# Tuning an antibody against a plant U-box domain

A tryptophan on a helix, with an isoleucine and two prolines in neighbouring loops, marks this site on the U-box domain of Arabidopsis thaliana U-box domain-containing protein 26. The binder was an antibody Fv, numbered sequentially along each chain. All structures and outcomes came from computation, not experiment.

Target sequence: QIPYHFRCPISLDLMSDPVTISTGQTYDRTSIDSWIAMGNTTCPVTRVALSDFTLIPNHTLRRLIQEWCVANRSN

Starting design: VH: QVQLVQSGAEVKKPGSSVKVSCKASGGTDSVNYIHWVRQAPGQGLEYLGYIIMYLGKANYNEKFKGRVTITADKSTSTAYMELSSLRSEDTAVYYCARTDLLYDGHAGHYWGQGTMVTVSS VL: DVVMTQSPLSLPVTLGQPASISCRSSQSLLDSDDNINRYWFQQRPGQSPRRLIYKVSTRDSGVPDRFSGSGSGTDFTLKISRVEAEDVGVYYCMQEENQLQTFGQGTKLEIK

Here is the predicted structure of the unmutated complex.
Amino acid sequence: QIPYHFRCPISLDLMSDPVTISTGQTYDRTSIDSWIAMGNTTCPVTRVALSDFTLIPNHTLRRLIQEWCVANRSN
Amino acid sequence: QVQLVQSGAEVKKPGSSVKVSCKASGGTDSVNYIHWVRQAPGQGLEYLGYIIMYLGKANYNEKFKGRVTITADKSTSTAYMELSSLRSEDTAVYYCARTDLLYDGHAGHYWGQGTMVTVSS
Amino acid sequence: DVVMTQSPLSLPVTLGQPASISCRSSQSLLDSDDNINRYWFQQRPGQSPRRLIYKVSTRDSGVPDRFSGSGSGTDFTLKISRVEAEDVGVYYCMQEENQLQTFGQGTKLEIK
């Protein structure tokens, strides 16, 4: 029942720390950090080369996910 | 093209464990997933779980949680599925299947040849 | 627990004629995000399964256009417009929900 937009495209799990990369795609921080740490330089979803490795927290999405979790306490 | 080659058939006694390997070759450098599915003789398909290869992170069908362990060796592009506390009803062909791209759906696109595991006393 | 029910379980078809396989899930899809979670697989005799259809109706590369998928809600269907000898095998529907893949029982297609 996890909404598609709340799932990390890599882990397929509910994101705990959503971050947005230079392509505009959002991932869970641990998943995308590991991808980059392995030496990958592309966006996993779009395959476009990353212009930089800055990870920008998506505070709005984090809040929406937290609100969803409260409303759906461990179904 | 992607090819998945699984380890050979095994005969096991009840209460023991089996570890099946699935080696991937070919394909592109992308996020990929190895799924494990089994098929008892004359029966349909039953899902065990998957692993995200580069993360080594697995997710399991709750039916098998506690008995199944899925792992990966990134250096050899090999995934492993270990099923413990074997029973006769675990007799099946065990398949691995791979999905390379998230937007092509999560279900396995490339399939291994299958590994027959027979559990008998 | 999701239960996937296929109909029919046995499908003898005359060569060149159409075939239709239905699948029903015991639970409705999650609201809003059901766009990728329904699949059809083919398993020819003695072979591994092969993915035919994903996202309800999208054919995989190399799948002939005589195969088509459709459906909504709890019901979805695989159709073969003209059955050929190579289509013999077992067909499985599958639904993925919360990272759990649930297969139907299978439909055995045979040429009569």
């Amino acid at each position: 029942q996890i909404p598609y937009h709340f799932r990390c495209p890599i882990s397929l799990d509910l994101m705990s720390d959503p971050v947005t990369i230079s392509t505009g795609q959002t991932y869970d921080r641990t998943s995308i950090d590991s991808w980059i740490a392995m030496g990958n330089t592309t966006c996993p979803v779009t395959r476009v080369a990353l212009s930089d490795f800055t990870l920008i927290p998506n505070h709005t999405l984090r809040r929406l996910i937290q609100e969803w979790c409260v409303a759906n306490r461990s179904n | 093209q992607v090819q998945l080659v699984q380890s050979g058939a095994e005969v096991k006694k009840p209460g023991s464990s089996v570890k099946v390997s699935c080696k991937a070759s070919g394909g592109t450098d992308s996020v990929n997933y190895i799924h494990w599915v089994r098929q008892a003789p004359g029966q349909g398909l039953e899902y065990l779980g998957y692993i995200i290869m580069y993360l080594g992170k697995a997710n399991y069908n709750e039916k098998f949680k506690g008995r199944v362990t899925i792992t990966a060796d990134k250096s050899t592009s090999t995934a492993y599925m270990e099923l413990s506390s074997l029973r006769s009803e675990d007799t099946a062909v065990y398949y691995c299947a791979r999905t390379d791209l998230l937007y092509d759906g999560h279900a396995g696109h490339y399939w291994g040849q299958g590994t027959m595991v027979t559990v008998s006393s | 627990d999701v239960v996937m029910t296929q109909s029919p379980l046995s499908l003898p078809v005359t060569l060149g004629q159409p075939a239709s396989i239905s699948c029903r899930s015991s639970q409705s899809l999650l609201d809003s995000d059901d766009n990728i979670n329904r699949y059809w697989f083919q398993q020819r005799p003695g072979q591994s399964p092969r993915r035919l259809i994903y996202k309800v109706s999208t054919r995989d590369s190399g799948v002939p256009d005589r195969f088509s998928g459709s459906g909504s809600g709890t019901d979805f269907t695989l159709k073969i417009s003209r059955v050929e000898a190579e289509d013999v095998g077992v067909y499985y529907c599958m639904q993925e929900e919360n990272q759990l893949q649930t297969f139907g029982q299978g439909t055995k297609l045979e040429i009569k």

At the start, heavy-chain Val31, Ile52 and Tyr54 gathered around target Ile10, with Val31 and Tyr54 also reaching target Trp35. Heavy-chain Tyr33 hydrogen-bonded to the target backbone, and heavy-chain Lys57 paired with target Asp13. The light chain met target Gln1, Tyr4, Leu12 and Asp13. Each design was built on the current lead, initially this starting antibody.

## Heavy-chain Ile52→Leu

Here heavy-chain Ile52→Leu sharply lowered predicted binding. In CDR-H2, isoleucine had rested against target Ile10 and Ser11, whereas the variant could not be placed reliably. Leucine is the same size but branches farther from the backbone, suggesting that shape mattered.

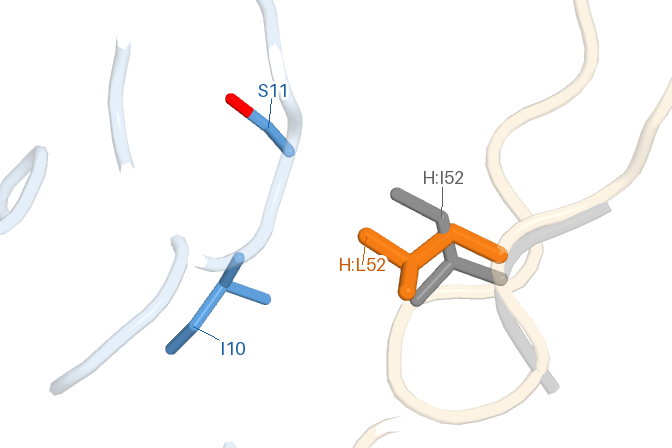
Heavy-chain Ile52→Leu is overlaid on the earlier pose beside target Ile10 and Ser11, with the old side chain gray, the new one orange and target residues blue. In every panel, a dashed line is a polar contact in that particular model; only those that persist from model to model count as bonds in the text.

## Heavy-chain Ile52→Thr

Next to the current lead, the heavy-chain Ile52→Thr variant was predicted to bind far worse, and no convincing complex emerged. Threonine keeps isoleucine's early branch but is shorter and polar. Covering target Ile10 and Ser11 probably required both the shape and the nonpolar bulk.

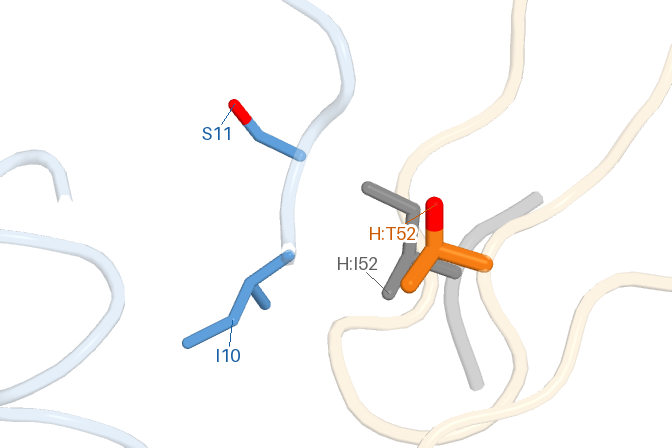
Heavy-chain Ile52→Thr is shown with target Ile10 and Ser11.

## Heavy-chain Lys57→Leu

In the heavy-chain Lys57→Leu variant, modelled recognition was much poorer than in the current lead. This CDR-H2 lysine had formed a salt bridge with target Asp13. Neutral leucine cannot do so, which may explain why the binding arrangement became uncertain.

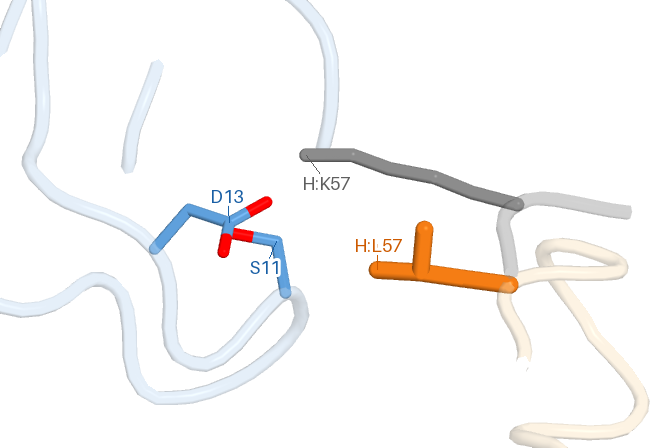
Heavy-chain Lys57→Leu appears beside target Ser11 and Asp13.

## Heavy-chain Leu102→Ser

Carrying heavy-chain Leu102→Ser, the antibody formed a stronger predicted interaction and became the current lead. The CDR-H3 leucine had only grazed target Pro9, Leu12 and Val45, and serine merely brushed Val45 and Arg47.

The gains lay elsewhere. Heavy-chain Leu101 now packed against target Pro9 and hydrogen-bonded through its backbone to target Arg47, while heavy-chain Tyr50 met target Leu12. Removing a bulky, little-used side chain plausibly let its neighbours settle closer.

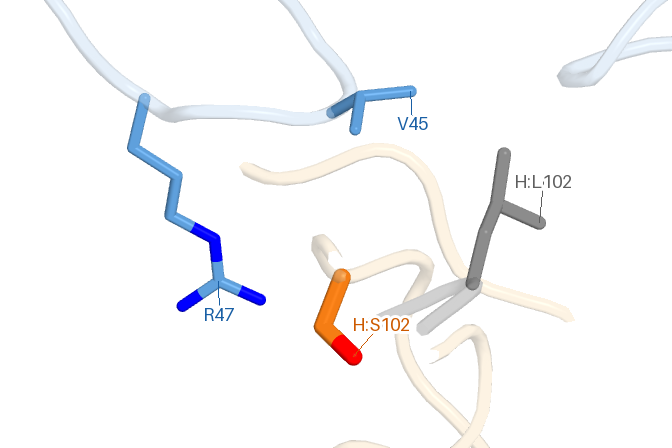
Heavy-chain Leu102→Ser is shown near target Val45 and Arg47, with the old binder overlaid on the new pose.

## Heavy-chain Tyr33→Leu, Tyr50→Met and Leu55→Ser

After heavy-chain Tyr33→Leu, Tyr50→Met and Leu55→Ser, the antibody was expected to bind far more loosely. Its Tyr33 had bonded to the backbone of target Pro9 and Ile10, its Tyr50 had leaned on target Leu12, and its Leu55 had made only glancing contact. No dependable arrangement remained, but the loss could not be assigned to one change.

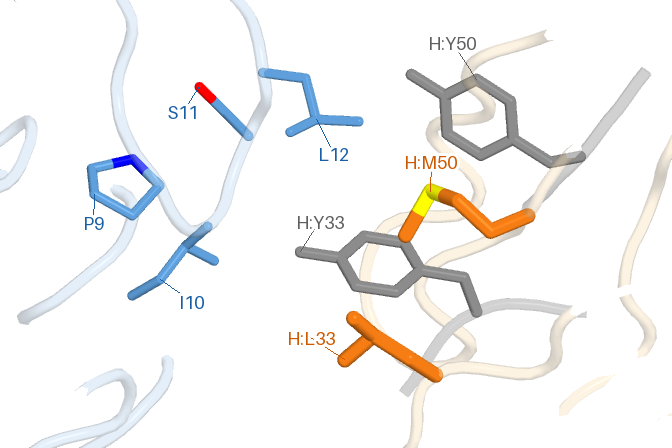
Heavy-chain Tyr33→Leu and Tyr50→Met appear with target Pro9, Ile10, Ser11 and Leu12.

## Heavy-chain Val31→Met

Heavy-chain Val31→Met lowered predicted binding. In CDR-H1, valine had touched target Ile10, Trp35 and Pro44, and methionine kept only the first two. Heavy-chain Tyr54 lost its contacts with target Ile10 and the Ser31 backbone, and heavy-chain Tyr50 left target Leu12. Although heavy-chain Leu55 gained target Ile10 and Ser11, the longer methionine seemed to unsettle the surrounding fit.

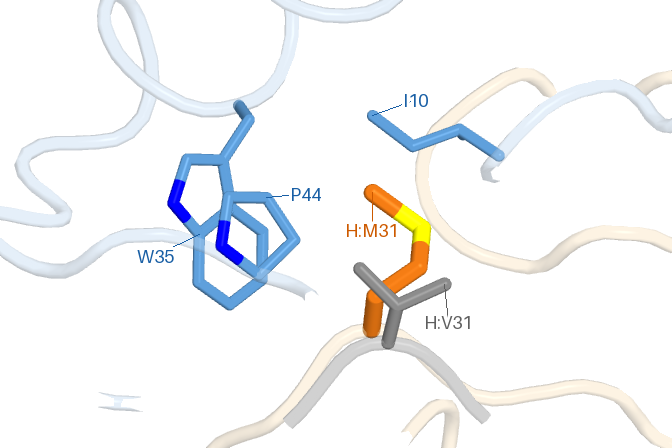
Heavy-chain Val31→Met is drawn with target Ile10, Trp35 and Pro44.

## Heavy-chain Tyr33→Met

Compared with the current lead, the heavy-chain Tyr33→Met variant was predicted to bind much worse and had no well-defined placement. Methionine lacks the hydroxyl with which this CDR-H1 tyrosine presumably bonded to the backbone of target Pro9 and Ile10. Hydrophobic bulk alone appeared insufficient.

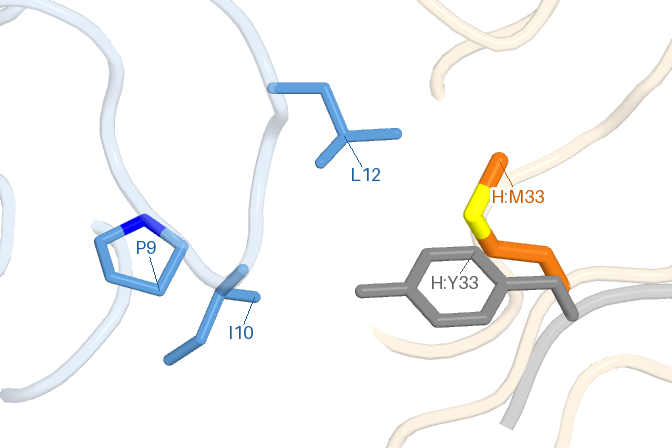
Heavy-chain Tyr33→Met is overlaid on the earlier pose near target Pro9, Ile10 and Leu12.

## Heavy-chain Leu101→Tyr

With heavy-chain Leu101→Tyr, computed recognition fell far below that of the current lead. The CDR-H3 leucine had nestled among target Pro9, Ile10, Pro44 and Val45, bridging two loops. The variant found no reliable fit, perhaps because a large, flat ring could not occupy that hollow.

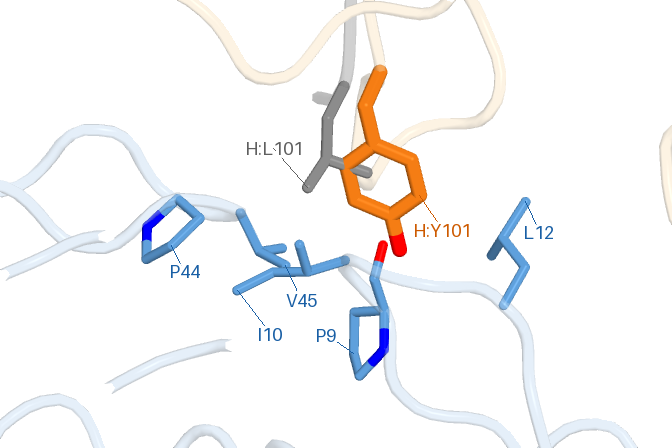
Heavy-chain Leu101→Tyr appears among target Pro9, Ile10, Leu12, Pro44 and Val45.

## Light-chain Leu29→Asp

Carrying light-chain Leu29→Asp, the antibody roughly matched the current lead in predicted binding. Neither residue at this CDR-L1 position made lasting contact with the target, which probably explains why even a new charge mattered little. The change was not kept.

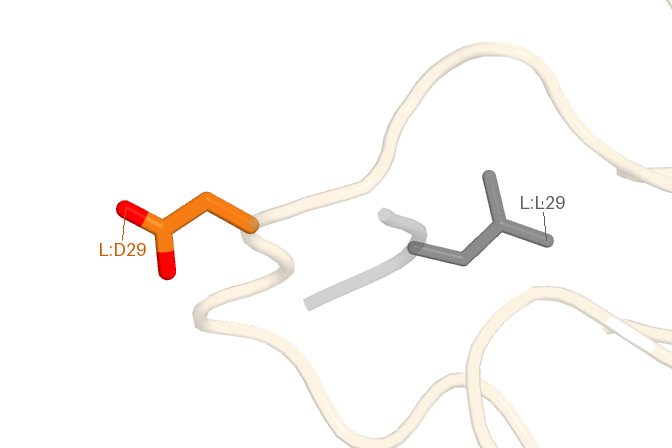
Light-chain Leu29→Asp is shown with the old binder overlaid on the new pose and no target residue close enough to draw.

## Heavy-chain Tyr33→Trp

After heavy-chain Tyr33→Trp, much looser binding was expected. The tyrosine's bonds to target Pro9 and Ile10 gave way to an uncertain complex. Tryptophan is aromatic and can donate a hydrogen bond, but its larger ring holds the donor elsewhere, so the geometry here was probably strict.

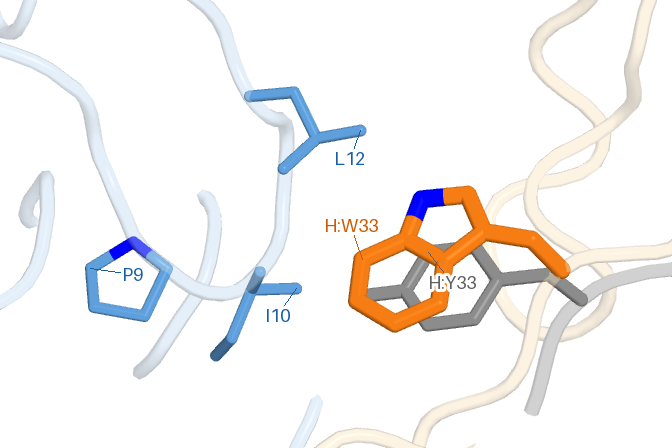
Heavy-chain Tyr33→Trp is drawn beside target Pro9, Ile10 and Leu12.

## Heavy-chain Tyr33→Ile and Ile52→Val, light-chain Asn98→Tyr

Together, heavy-chain Tyr33→Ile and Ile52→Val and light-chain Asn98→Tyr greatly reduced predicted binding, leaving no trustworthy placement. Both heavy-chain residues had engaged target Ile10, and in the current lead the CDR-L3 asparagine hydrogen-bonded to target Arg7. Earlier designs cast suspicion on the heavy-chain changes, although this one could not separate them.

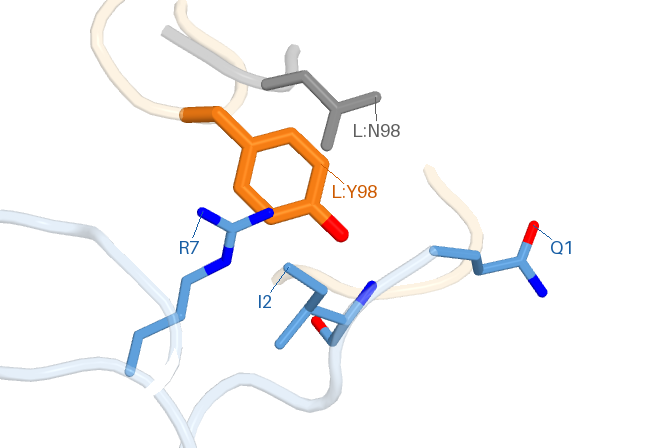
Light-chain Asn98→Tyr is overlaid on the earlier pose near target Gln1, Ile2 and Arg7.

## Heavy-chain Tyr54→Gln

Next to the current lead, the heavy-chain Tyr54→Gln variant was modelled to bind worse. The CDR-H2 tyrosine had spanned target Ile10, Ser34, Trp35 and Met38 while bonding to the Ser31 backbone. Glutamine retained only Trp35 and Met38. New packing of heavy-chain Tyr33 on target Leu12 and heavy-chain Leu55 on target Ile10 apparently could not replace the ring's broad coverage.

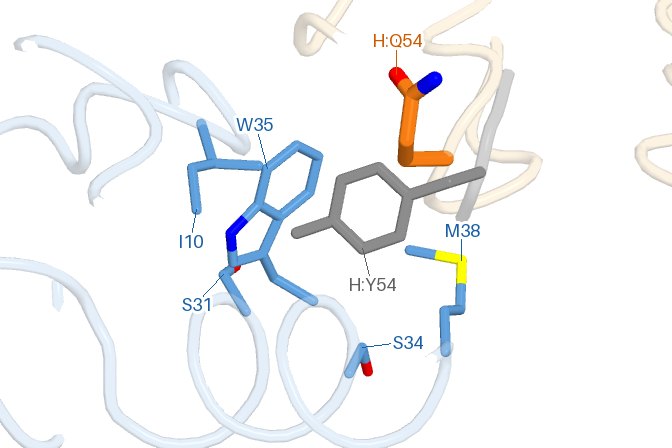
Heavy-chain Tyr54→Gln appears with target Ile10, Ser31, Ser34, Trp35 and Met38.

## Heavy-chain Leu101→Phe

In the heavy-chain Leu101→Phe variant, predicted recognition was far poorer than in the current lead. No clear arrangement replaced leucine's fit among target Pro9, Ile10, Pro44 and Val45. Since phenylalanine lacks tyrosine's hydroxyl yet fared similarly, the ring itself was the likelier obstacle.

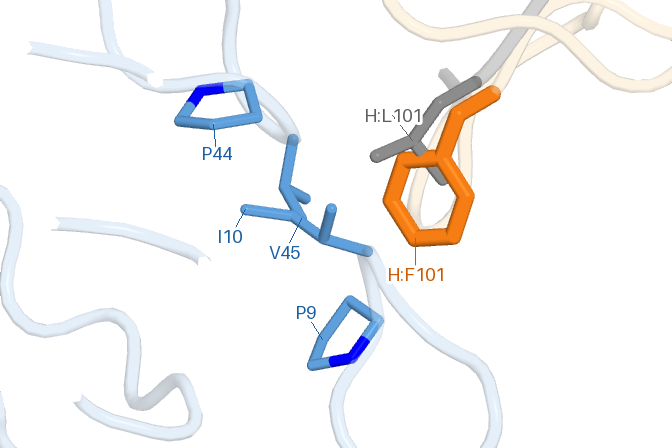
Heavy-chain Leu101→Phe is shown among target Pro9, Ile10, Pro44 and Val45.

## Heavy-chain Ser30→Asp, Tyr33→Lys and Asp100→Thr

Carrying heavy-chain Ser30→Asp, Tyr33→Lys and Asp100→Thr, the antibody formed a far weaker predicted interaction and could not be positioned with confidence. The serine had skimmed target Trp35 and Arg47, and the aspartate only Arg47. Losing the tyrosine's bonds to the target backbone was a plausible cause, though the other changes may have contributed.

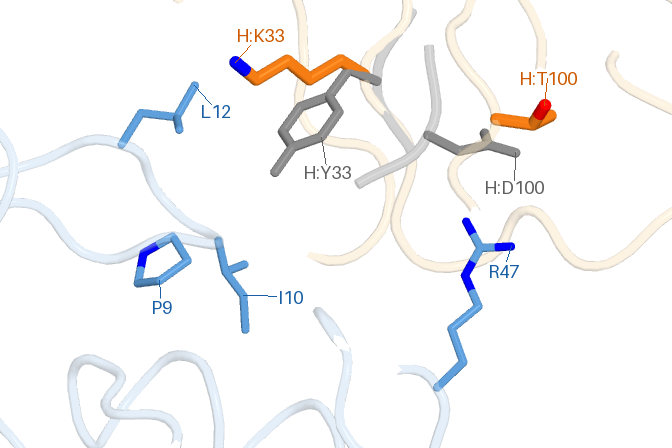
Heavy-chain Tyr33→Lys and Asp100→Thr are overlaid on the earlier pose near target Pro9, Ile10, Leu12 and Arg47.

## Heavy-chain Tyr54→Trp

After heavy-chain Tyr54→Trp, the antibody was expected to bind much more loosely. Tyrosine had fitted between target Ile10 and the helix bearing Trp35, whereas tryptophan yielded no credible complex. Set beside the milder loss with glutamine, this suggested that excess bulk cost more here than incomplete coverage.

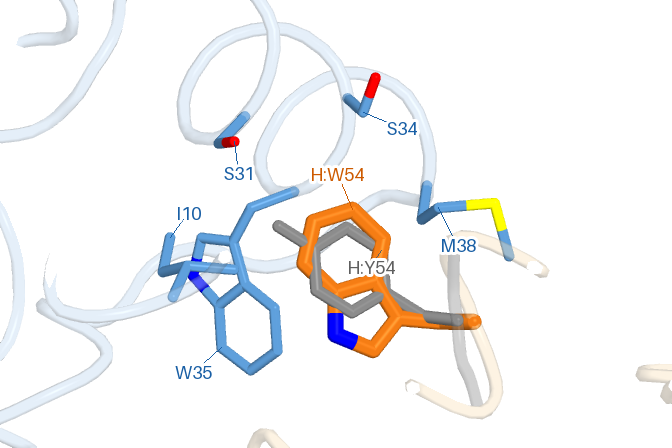
Heavy-chain Tyr54→Trp is drawn with target Ile10, Ser31, Ser34, Trp35 and Met38.

## Heavy-chain Lys57→Tyr

Here heavy-chain Lys57→Tyr steeply lowered computed binding and left the antibody's placement unresolved. Tyrosine can hydrogen-bond but, like leucine, offers target Asp13 no positive charge. Both results pointed to the importance of the salt bridge.

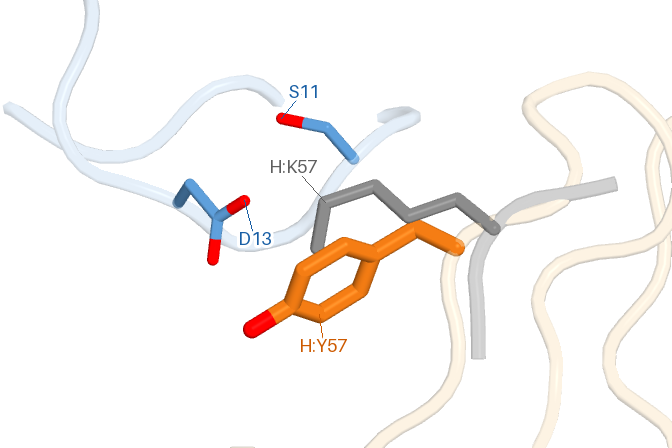
Heavy-chain Lys57→Tyr is overlaid on the earlier pose beside target Ser11 and Asp13.

## Light-chain Gln99→Gly

Compared with the current lead, the light-chain Gln99→Gly variant was predicted to bind better, and the change was carried forward. The CDR-L3 glutamine had hydrogen-bonded to target Arg7 and pressed against Leu12. Glycine scarcely reached either, but heavy-chain Tyr33 now packed against target Leu12. Clearing space may have improved the heavy chain's fit enough to outweigh the lost bond.

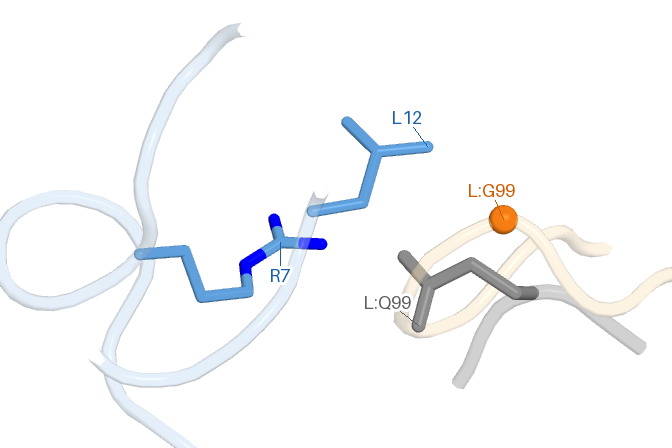
Light-chain Gln99→Gly appears beside target Arg7 and Leu12.

## Heavy-chain Ser30→Gly and Tyr103→Ser, light-chain Asn98→Gly

With heavy-chain Ser30→Gly and Tyr103→Ser and light-chain Asn98→Gly, predicted recognition improved over the current lead, and all three were kept. Heavy-chain position 30 still only grazed target Trp35 and Arg47. Heavy-chain Ser103 preserved a backbone-to-backbone hydrogen bond with target Val45 but gave up tyrosine's packing on Val45 and Thr46.

Light-chain position 98 lost its bond to target Arg7, heavy-chain Val31 its packing on target Pro44, and light-chain Asp31 its packing on target Tyr4. The contacts therefore did not explain the gain, and no single change could be credited.

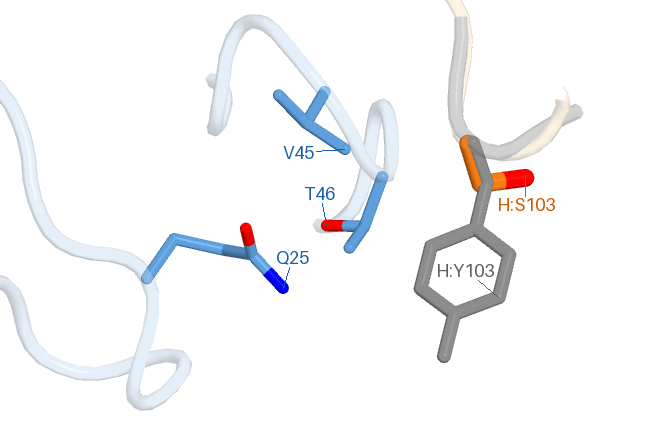
Heavy-chain Tyr103→Ser is shown with target Gln25, Val45 and Thr46.

## The final design and what the target wants

The best design overall combined heavy-chain Ser30→Gly, Leu102→Ser and Tyr103→Ser with light-chain Asn98→Gly and Gln99→Gly. It was predicted to bind far better than the start, with a confidently modelled interface.

Final design: VH: QVQLVQSGAEVKKPGSSVKVSCKASGGTDGVNYIHWVRQAPGQGLEYLGYIIMYLGKANYNEKFKGRVTITADKSTSTAYMELSSLRSEDTAVYYCARTDLSSDGHAGHYWGQGTMVTVSS VL: DVVMTQSPLSLPVTLGQPASISCRSSQSLLDSDDNINRYWFQQRPGQSPRRLIYKVSTRDSGVPDRFSGSGSGTDFTLKISRVEAEDVGVYYCMQEEGGLQTFGQGTKLEIK

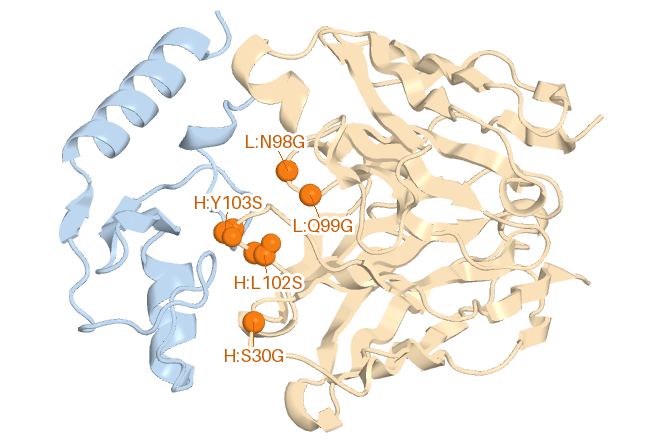
The whole final complex is shown with the target pale blue, the binder pale orange and side chains that differ from the start as orange spheres.

The predictions favored a closely fitted heavy-chain core around target Ile10: compact valine at 31, isoleucine at 52, tyrosine at 54 reaching the helix, and leucine at 101 between the target's loops. They also favored heavy-chain Tyr33 for bonding to the target backbone and positively charged heavy-chain Lys57 opposite target Asp13. Around this core in the final model, heavy-chain Tyr50 covered target Leu12, light-chain Asp33 and Ile36 met target Tyr4, and light-chain Glu97 formed a salt bridge with target Arg7, although none of these was changed alone.

Small residues were favored at heavy-chain 102 and light-chain 99 and, as a group, at heavy-chain 30 and 103 and light-chain 98. In the heavy chain, the predictions argued against aromatic rings at 101, methionine at 31, neutral residues at 57, and even close chemical relatives of Tyr33, Ile52 and Tyr54.